The target is a Sel1 repeat-containing protein from Streptosporangiales, possibly just one domain of it. Its binding site is largely helical and mixes charged side chains with hydrophobic ones.

Target sequence: MGVERDEAKSEALLGEAVKSGLPTACGLFADRLSKQGNFEEARRYYQIAAEGGFTEAMPLLAKWYRDGIGGPPDKVQALRWLLKLIDFGDNSRWREIMSLARSMSDEEIREATRLVDRADEADFLIQKAKR

The binder is a nanobody, numbered sequentially along its chain rather than by an antibody scheme.

Starting sequence: QVKLEESGGGLVQAGGSLRLSCAASGRTSSIDLMGWFRQTPGKERELVAAINGYGGSTHYADSVKGRFTISRDNAKSTVYLQMNSLKPEDTAVYYCAAYDLYSDYDYWGPGTQVTVSS

Structure prediction before any mutation:
Amino acid sequence: MGVERDEAKSEALLGEAVKSGLPTACGLFADRLSKQGNFEEARRYYQIAAEGGFTEAMPLLAKWYRDGIGGPPDKVQALRWLLKLIDFGDNSRWREIMSLARSMSDEEIREATRLVDRADEADFLIQKAKR
Amino acid sequence: QVKLEESGGGLVQAGGSLRLSCAASGRTSSIDLMGWFRQTPGKERELVAAINGYGGSTHYADSVKGRFTISRDNAKSTVYLQMNSLKPEDTAVYYCAAYDLYSDYDYWGPGTQVTVSS
């Protein structure tokens, strides 16, 4: 009666929210996929969640793109999501940003900054990475 | 804090086998994902195999499917990579990695050399 019905209603509500593209629901669904070992699908739904502003997915995505978890490595996407966190007030990622940027070409850095509307910061980042 | 230590690397002839171990110590209860990466000089690290800390689900790079098996001993906080049918192109430094997705920390071992001679 209670627990089994509540779980079925909760799963149905999550499924509807995921179909609607709700960022938090996509993040929760990606967590479930990850626990099942479905890393490819999990990265896809974490990406949807992050694009919708679900900030909890952004640090995880940066690592998965950097390391090639759930798909090919992509340093541009990795840097994109670290930089996007600054828009949400998370300034704790600068060590990670610099470490990643040191391994990237100037053009990769420019593309990542463009993706998050920070193109005017590209030259600063490039010069700091050369330091 | 989590500390990782790899062992089991060495020199082996093509077609041979090696078993890598990664012992995790410290606050290991927060680790969600562990995996093996490999790197050759001048190239990027690449994921070889990963294992989910919760359900034991696994993932493999296409280049090692059917030859390598990742496994886990939860009681000892140890992850293994059984490498069979080794090829010269498997020669690399192999790194163990662990991910704490809640705290956004990742941990890496110092690496162990695997050399496959023909």

All structures and binding effects here are model predictions, and experiments might show otherwise. Every mutation is in the binder, and each variant is made from and compared with the current lead, initially the starting design.

Problem: Tyr54 in CDR2 rests on target Lys35, while Tyr105 in CDR3 grazes target Lys63. Are Tyr54Phe and Tyr105Phe tolerated without loss of predicted affinity?

Solution: No, predicted affinity falls, and no reliable pose emerges. Each mutation removes only a hydroxyl, and the old contacts do not explain the loss.

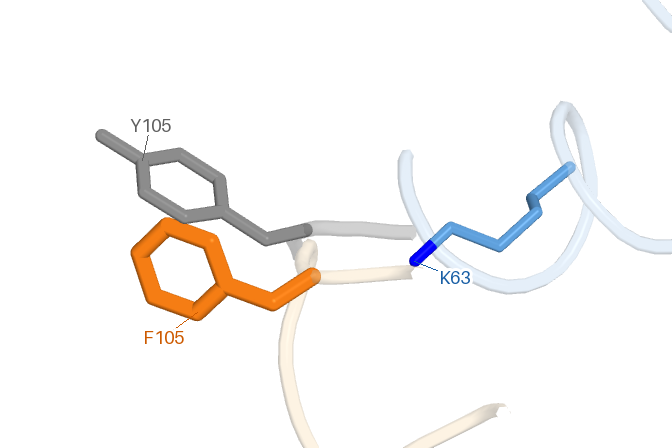
Tyr105Phe beside target Lys63, with the old side chain gray, the new one orange and target residues blue. Only one of the repeated predictions is pictured each time, with dashes for its possible hydrogen bonds; a bond that most other predictions lack is treated as absent in the text.

Problem: In CDR3, Asp104 forms salt bridges with target Lys63 and Arg93, and Asp106 with target Lys63 and Arg66. Are Asp104Asn and Asp106Ile likely to hurt the interaction?

Solution: Yes, they likely hurt it, leaving the binder's placement uncertain. Removing both negative charges probably leaves this basic patch without partners.

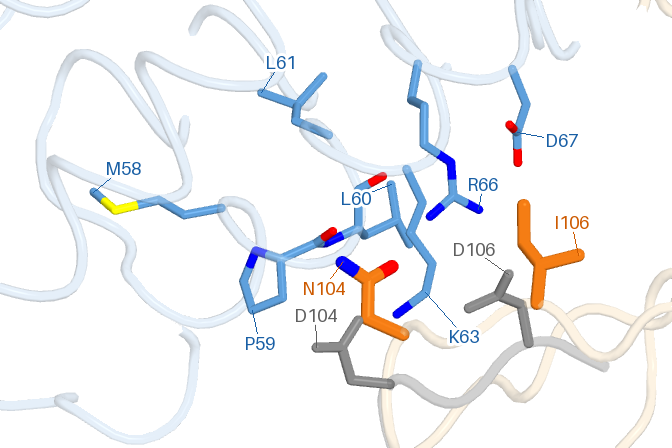
Asp104Asn and Asp106Ile, overlaid on the earlier pose, near target Lys63, Arg66 and Asp67.

Problem: In CDR2, Gly55 brushes target Lys35, and Ser57 hydrogen-bonds to the backbone of target Gln36. Are Gly55Ala and Ser57Tyr likely to reinforce the interaction?

Solution: No, they likely undermine it, and the model finds no convincing pose. Both add bulk, which may crowd a loop lying near the target backbone.

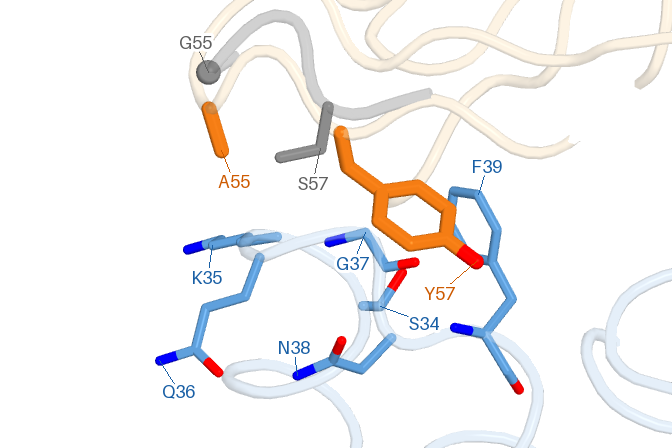
Gly55Ala and Ser57Tyr, overlaid on the earlier pose, near target Lys35, Gln36 and Gly37.

Problem: Tyr99 in CDR3 lies against target Lys63 and Ile69 and hydrogen-bonds to target Asp67. Does Tyr99Met affect binding?

Solution: It seems to: predicted binding weakens, with no dependable pose. Methionine offers neither the flat ring nor the hydroxyl, and either could matter.

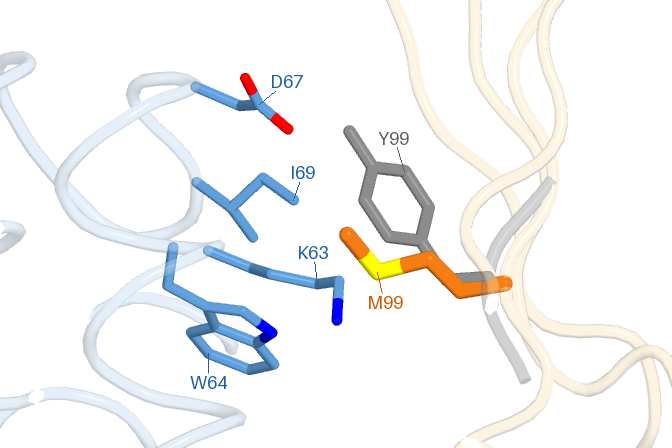
Tyr99Met, overlaid on the earlier pose, among target Lys63, Trp64, Asp67 and Ile69.

Problem: Tyr54 touches target Lys35, and Tyr99 donates its hydrogen bond to target Asp67. Do Tyr54Lys and Tyr99Phe undermine what the current lead does well?

Solution: Yes, predicted binding declines and the pose becomes uncertain. Phenylalanine keeps the ring but cannot make that bond, a plausible cause, though the two mutations are not separated here.

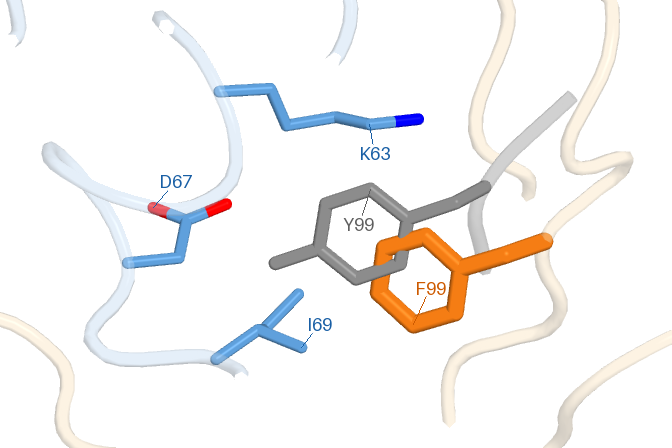
Tyr99Phe beside target Lys63, Asp67 and Ile69.

Problem: Tyr99 and Asp106 both contact target Lys63, and they bond to target Asp67 and Arg66, respectively. Would dropping Tyr99Val with Asp106Asn from the panel mean missing a better binder?

Solution: No, modelled binding declines, and the binder cannot be placed reliably. Valine probably falls short of tyrosine's partners, while asparagine cannot form salt bridges.

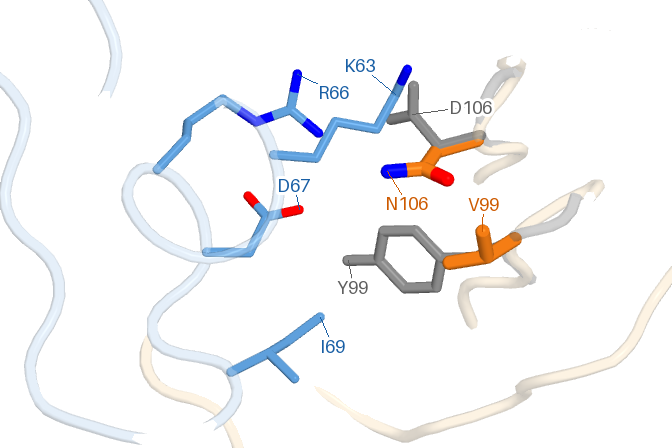
Tyr99Val and Asp106Asn, overlaid on the earlier pose, near target Lys63, Arg66, Asp67 and Ile69.

Problem: In CDR3, Leu101 sits on target Leu60, and Asp104 pairs with target Lys63 and Arg93. Are Leu101Phe and Asp104Glu tolerated without loss of predicted affinity?

Solution: Yes, and predicted affinity improves greatly, making this the current lead. Phe101 contacts target Leu60 and Trp64 and forms a backbone hydrogen bond with Leu60, while Glu104 touches the target only lightly. Binder Asp100 and Tyr102 gain contacts, although CDR2 loses hydrogen bonds. Better hydrophobic coverage may explain the gain, but neither mutation is tested alone.

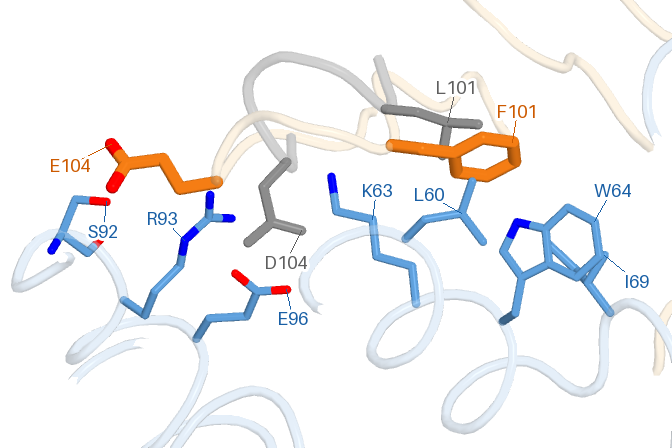
Leu101Phe and Asp104Glu, with the old binder overlaid on the new pose, near target Leu60, Lys63, Trp64 and Arg93.

Problem: Asn52 in CDR2 hydrogen-bonds to the backbone of target Ser34. Is Asn52Glu likely to hurt the interaction?

Solution: Yes, it likely does. The binder adopts a different pose, with Glu52 against target Leu22, Pro23 and Thr24 and hydrogen-bonded to Thr24 and Ala25. Glutamate is longer and cannot donate to a backbone carbonyl, so it may fit the original spot poorly.

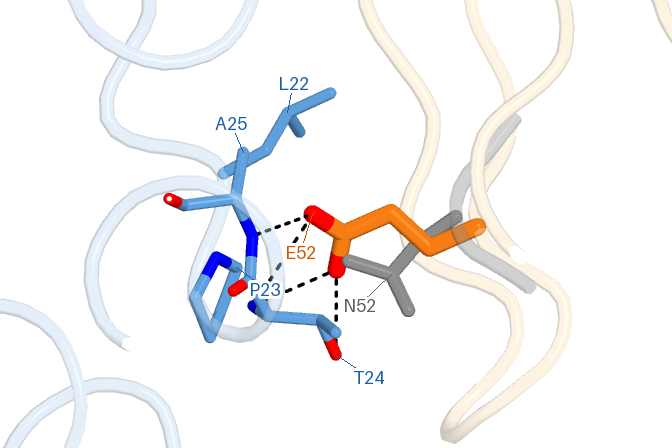
Asn52Glu, with the old binder overlaid on the new pose, beside target Leu22, Pro23, Thr24 and Ala25.

Problem: Leu33 in CDR1 touches target Phe39, and Phe101 engages target Leu60 and Trp64. Are Leu33Ile and Phe101Pro likely to reinforce the interaction?

Solution: No, they likely undermine it badly. Ile33 reaches target Phe39 and Trp64, but Pro101 keeps only its packing on Leu60, and binder Asp100 and Tyr102 lose contacts. Proline lacks a backbone NH and restricts the loop, making it the likelier, though unproven, cause.

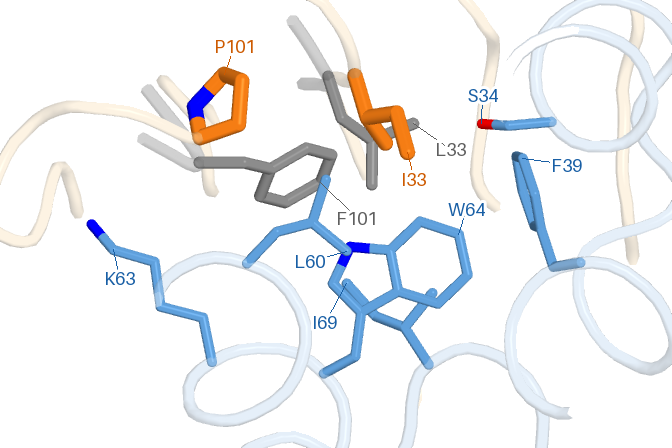
Leu33Ile and Phe101Pro near target Phe39, Leu60 and Trp64.

Problem: Ser57 now hydrogen-bonds to the backbone of target Lys35 and leans on target Gln36. Does Ser57Gly affect binding?

Solution: It seems to: predicted binding improves, and this variant becomes the current lead. Gly57 bonds backbone to backbone with Lys35, and binder Asn52 gains packing and another hydrogen bond with target Ser34. Losing the side chain may let CDR2 settle closer.

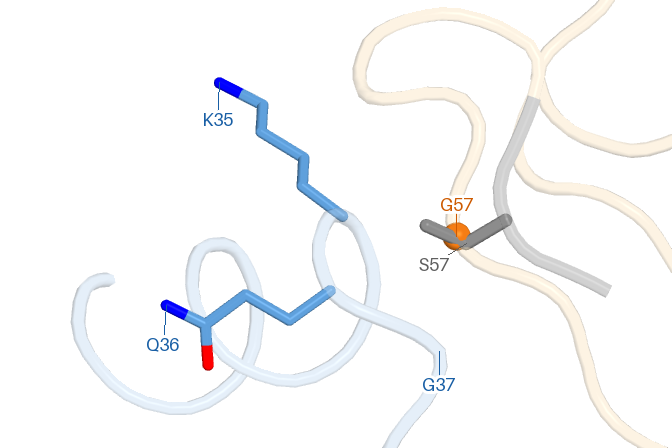
Ser57Gly beside target Lys35, Gln36 and Gly37.

Problem: Asn52 hydrogen-bonds to target Ser34, and Gly57 to the backbone of target Lys35. Do Asn52Phe and Gly57Ser undermine what the current lead does well?

Solution: Yes, predicted binding drops sharply, with no trustworthy pose. Serine merely restores the previous lead's residue, so the bulky Phe52, unable to replace asparagine's hydrogen bonds, probably accounts for the lost pose.

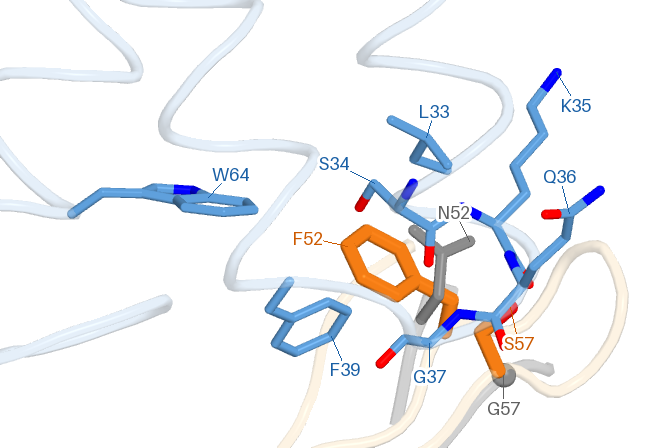
Asn52Phe and Gly57Ser, overlaid on the earlier pose, near target Ser34, Lys35 and Phe39.

Problem: Ala50 in CDR2 touches target Phe39. Would dropping Ala50Ile from the panel mean missing a better binder?

Solution: Yes, it is predicted to bind better and becomes the current lead. Ile50 spans target Phe39 and Ile69, probably filling hydrophobic space that alanine leaves open. Binder Leu33 gains contact with target Trp64 and binder Tyr102 bonds to target Asp31, while binder Leu47, Tyr99 and Asp100 give up some contacts.

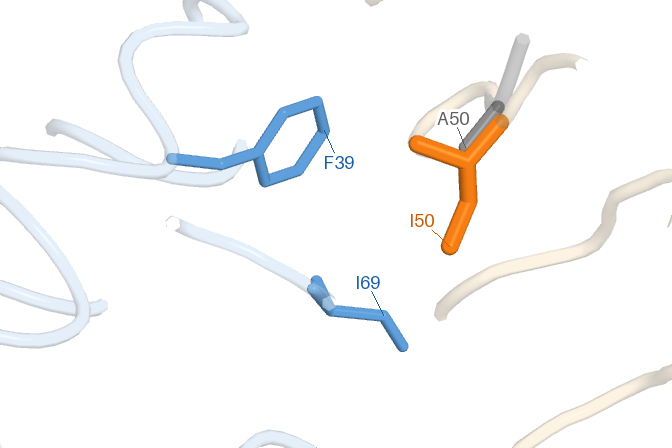
Ala50Ile beside target Phe39 and Ile69.

Problem: His59 in CDR2 lies against target Phe39. Is His59Asp tolerated without loss of predicted affinity?

Solution: No, much predicted affinity is lost. Asp59 still touches Phe39, but binder Tyr102 loses target Asp31 and Tyr46. A carboxylate is probably a poor substitute for a ring beside this aromatic residue.

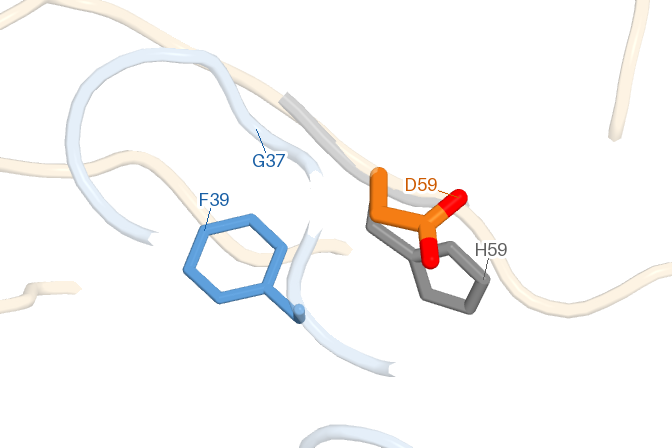
His59Asp beside target Gly37 and Phe39.

Problem: Tyr54 still rests on target Lys35. Is Tyr54Pro likely to hurt the interaction?

Solution: No, the interaction probably stays about the same, and the current lead is kept. Pro54 makes no consistent target contact, suggesting that tyrosine's packing contributes little.

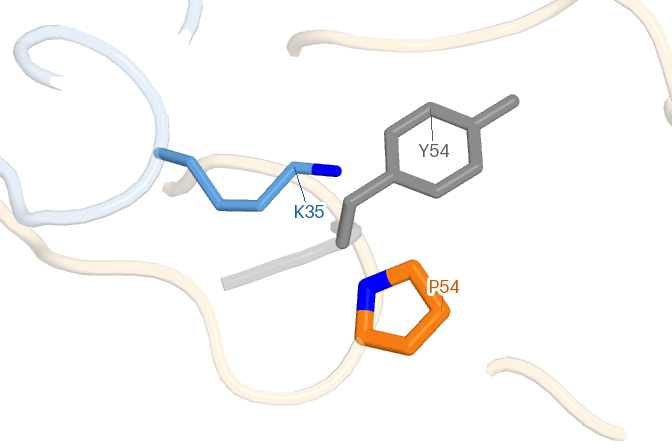
Tyr54Pro beside target Lys35.

Problem: In CDR3, Ser103 hydrogen-bonds to target Lys63 and Trp64, and Asp106 forms a salt bridge with target Arg66. Are Ser103Met and Asp106Gln likely to reinforce the interaction?

Solution: No, they likely undermine it. The pose shifts, Met103 packs against target Leu60, Lys63 and Ile69 without serine's hydrogen bonds, and Gln106 only skims Arg66. The added hydrophobic contact apparently fails to repay the lost polar bonds.

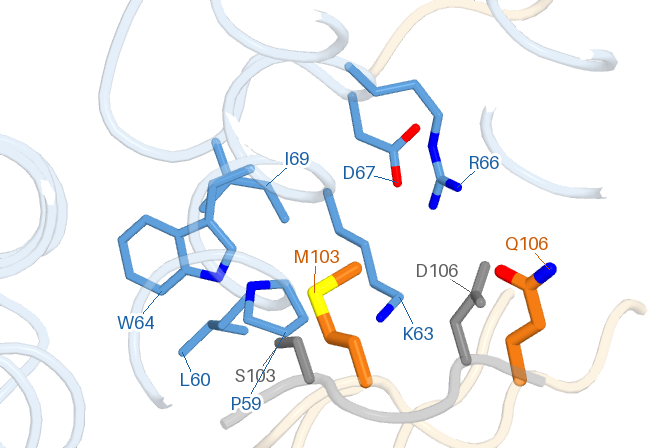
Ser103Met and Asp106Gln near target Leu60, Lys63, Trp64, Arg66 and Ile69.

Problem: Tyr54 contacts the side of the site at target Lys35. Does Tyr54Lys alone affect binding?

Solution: It doesn't appear to: predicted binding is about unchanged, so the current lead stays. Lys54 also packs against Lys35. This tolerance points to Tyr99Phe as the trouble in their earlier pairing, although the background differs.

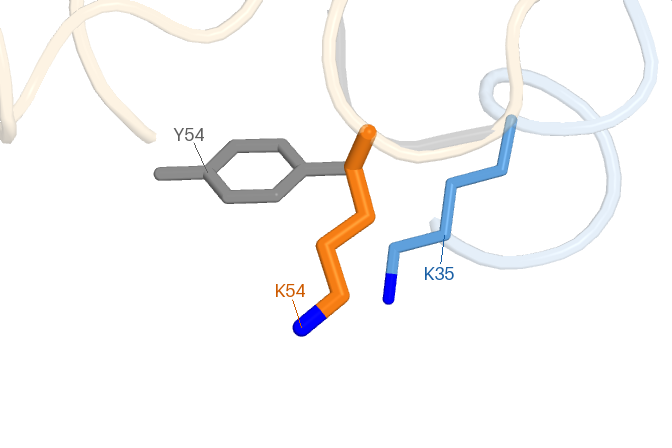
Tyr54Lys beside target Lys35.

The best design carries Ala50Ile, Ser57Gly, Leu101Phe and Asp104Glu. It is predicted to bind far better than the starting design, with a confidently modelled interface.

Final sequence: QVKLEESGGGLVQAGGSLRLSCAASGRTSSIDLMGWFRQTPGKERELVAIINGYGGGTHYADSVKGRFTISRDNAKSTVYLQMNSLKPEDTAVYYCAAYDFYSEYDYWGPGTQVTVSS

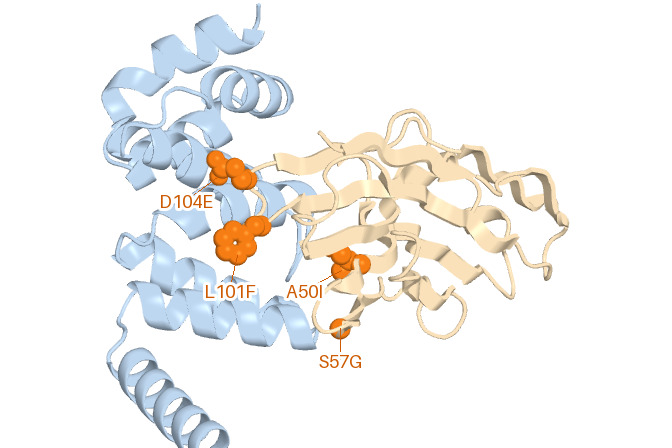
The final complex, with the target pale blue, the binder pale orange and side chains that differ from the start as orange spheres.

The predictions favor covering target Phe39, Trp64 and Ile69 with hydrophobic or ring-shaped side chains, here binder Leu33, Ile50 and His59. Beside target Ser34 and Lys35, they favor a compact CDR2, with hydrogen-bonding asparagine at 52 and glycine at 57. Position 54 appears permissive.

In CDR3, they favor Tyr99 and Tyr102 bonding to target Asp67 and Asp31, a small polar Ser103 bonding to target Trp64, and acidic residues at 104 and 106 pairing with target Arg93 and Arg66. Phe101 arrives with a large predicted gain, but it is not among the final contacts, so its role is uncertain.

The predictions argue against enlarging 52 or 57, placing aspartate at 59 and replacing Tyr99. Proline at 101 and neutral residues at 104 or 106 also look unfavorable, though these appear only alongside other mutations.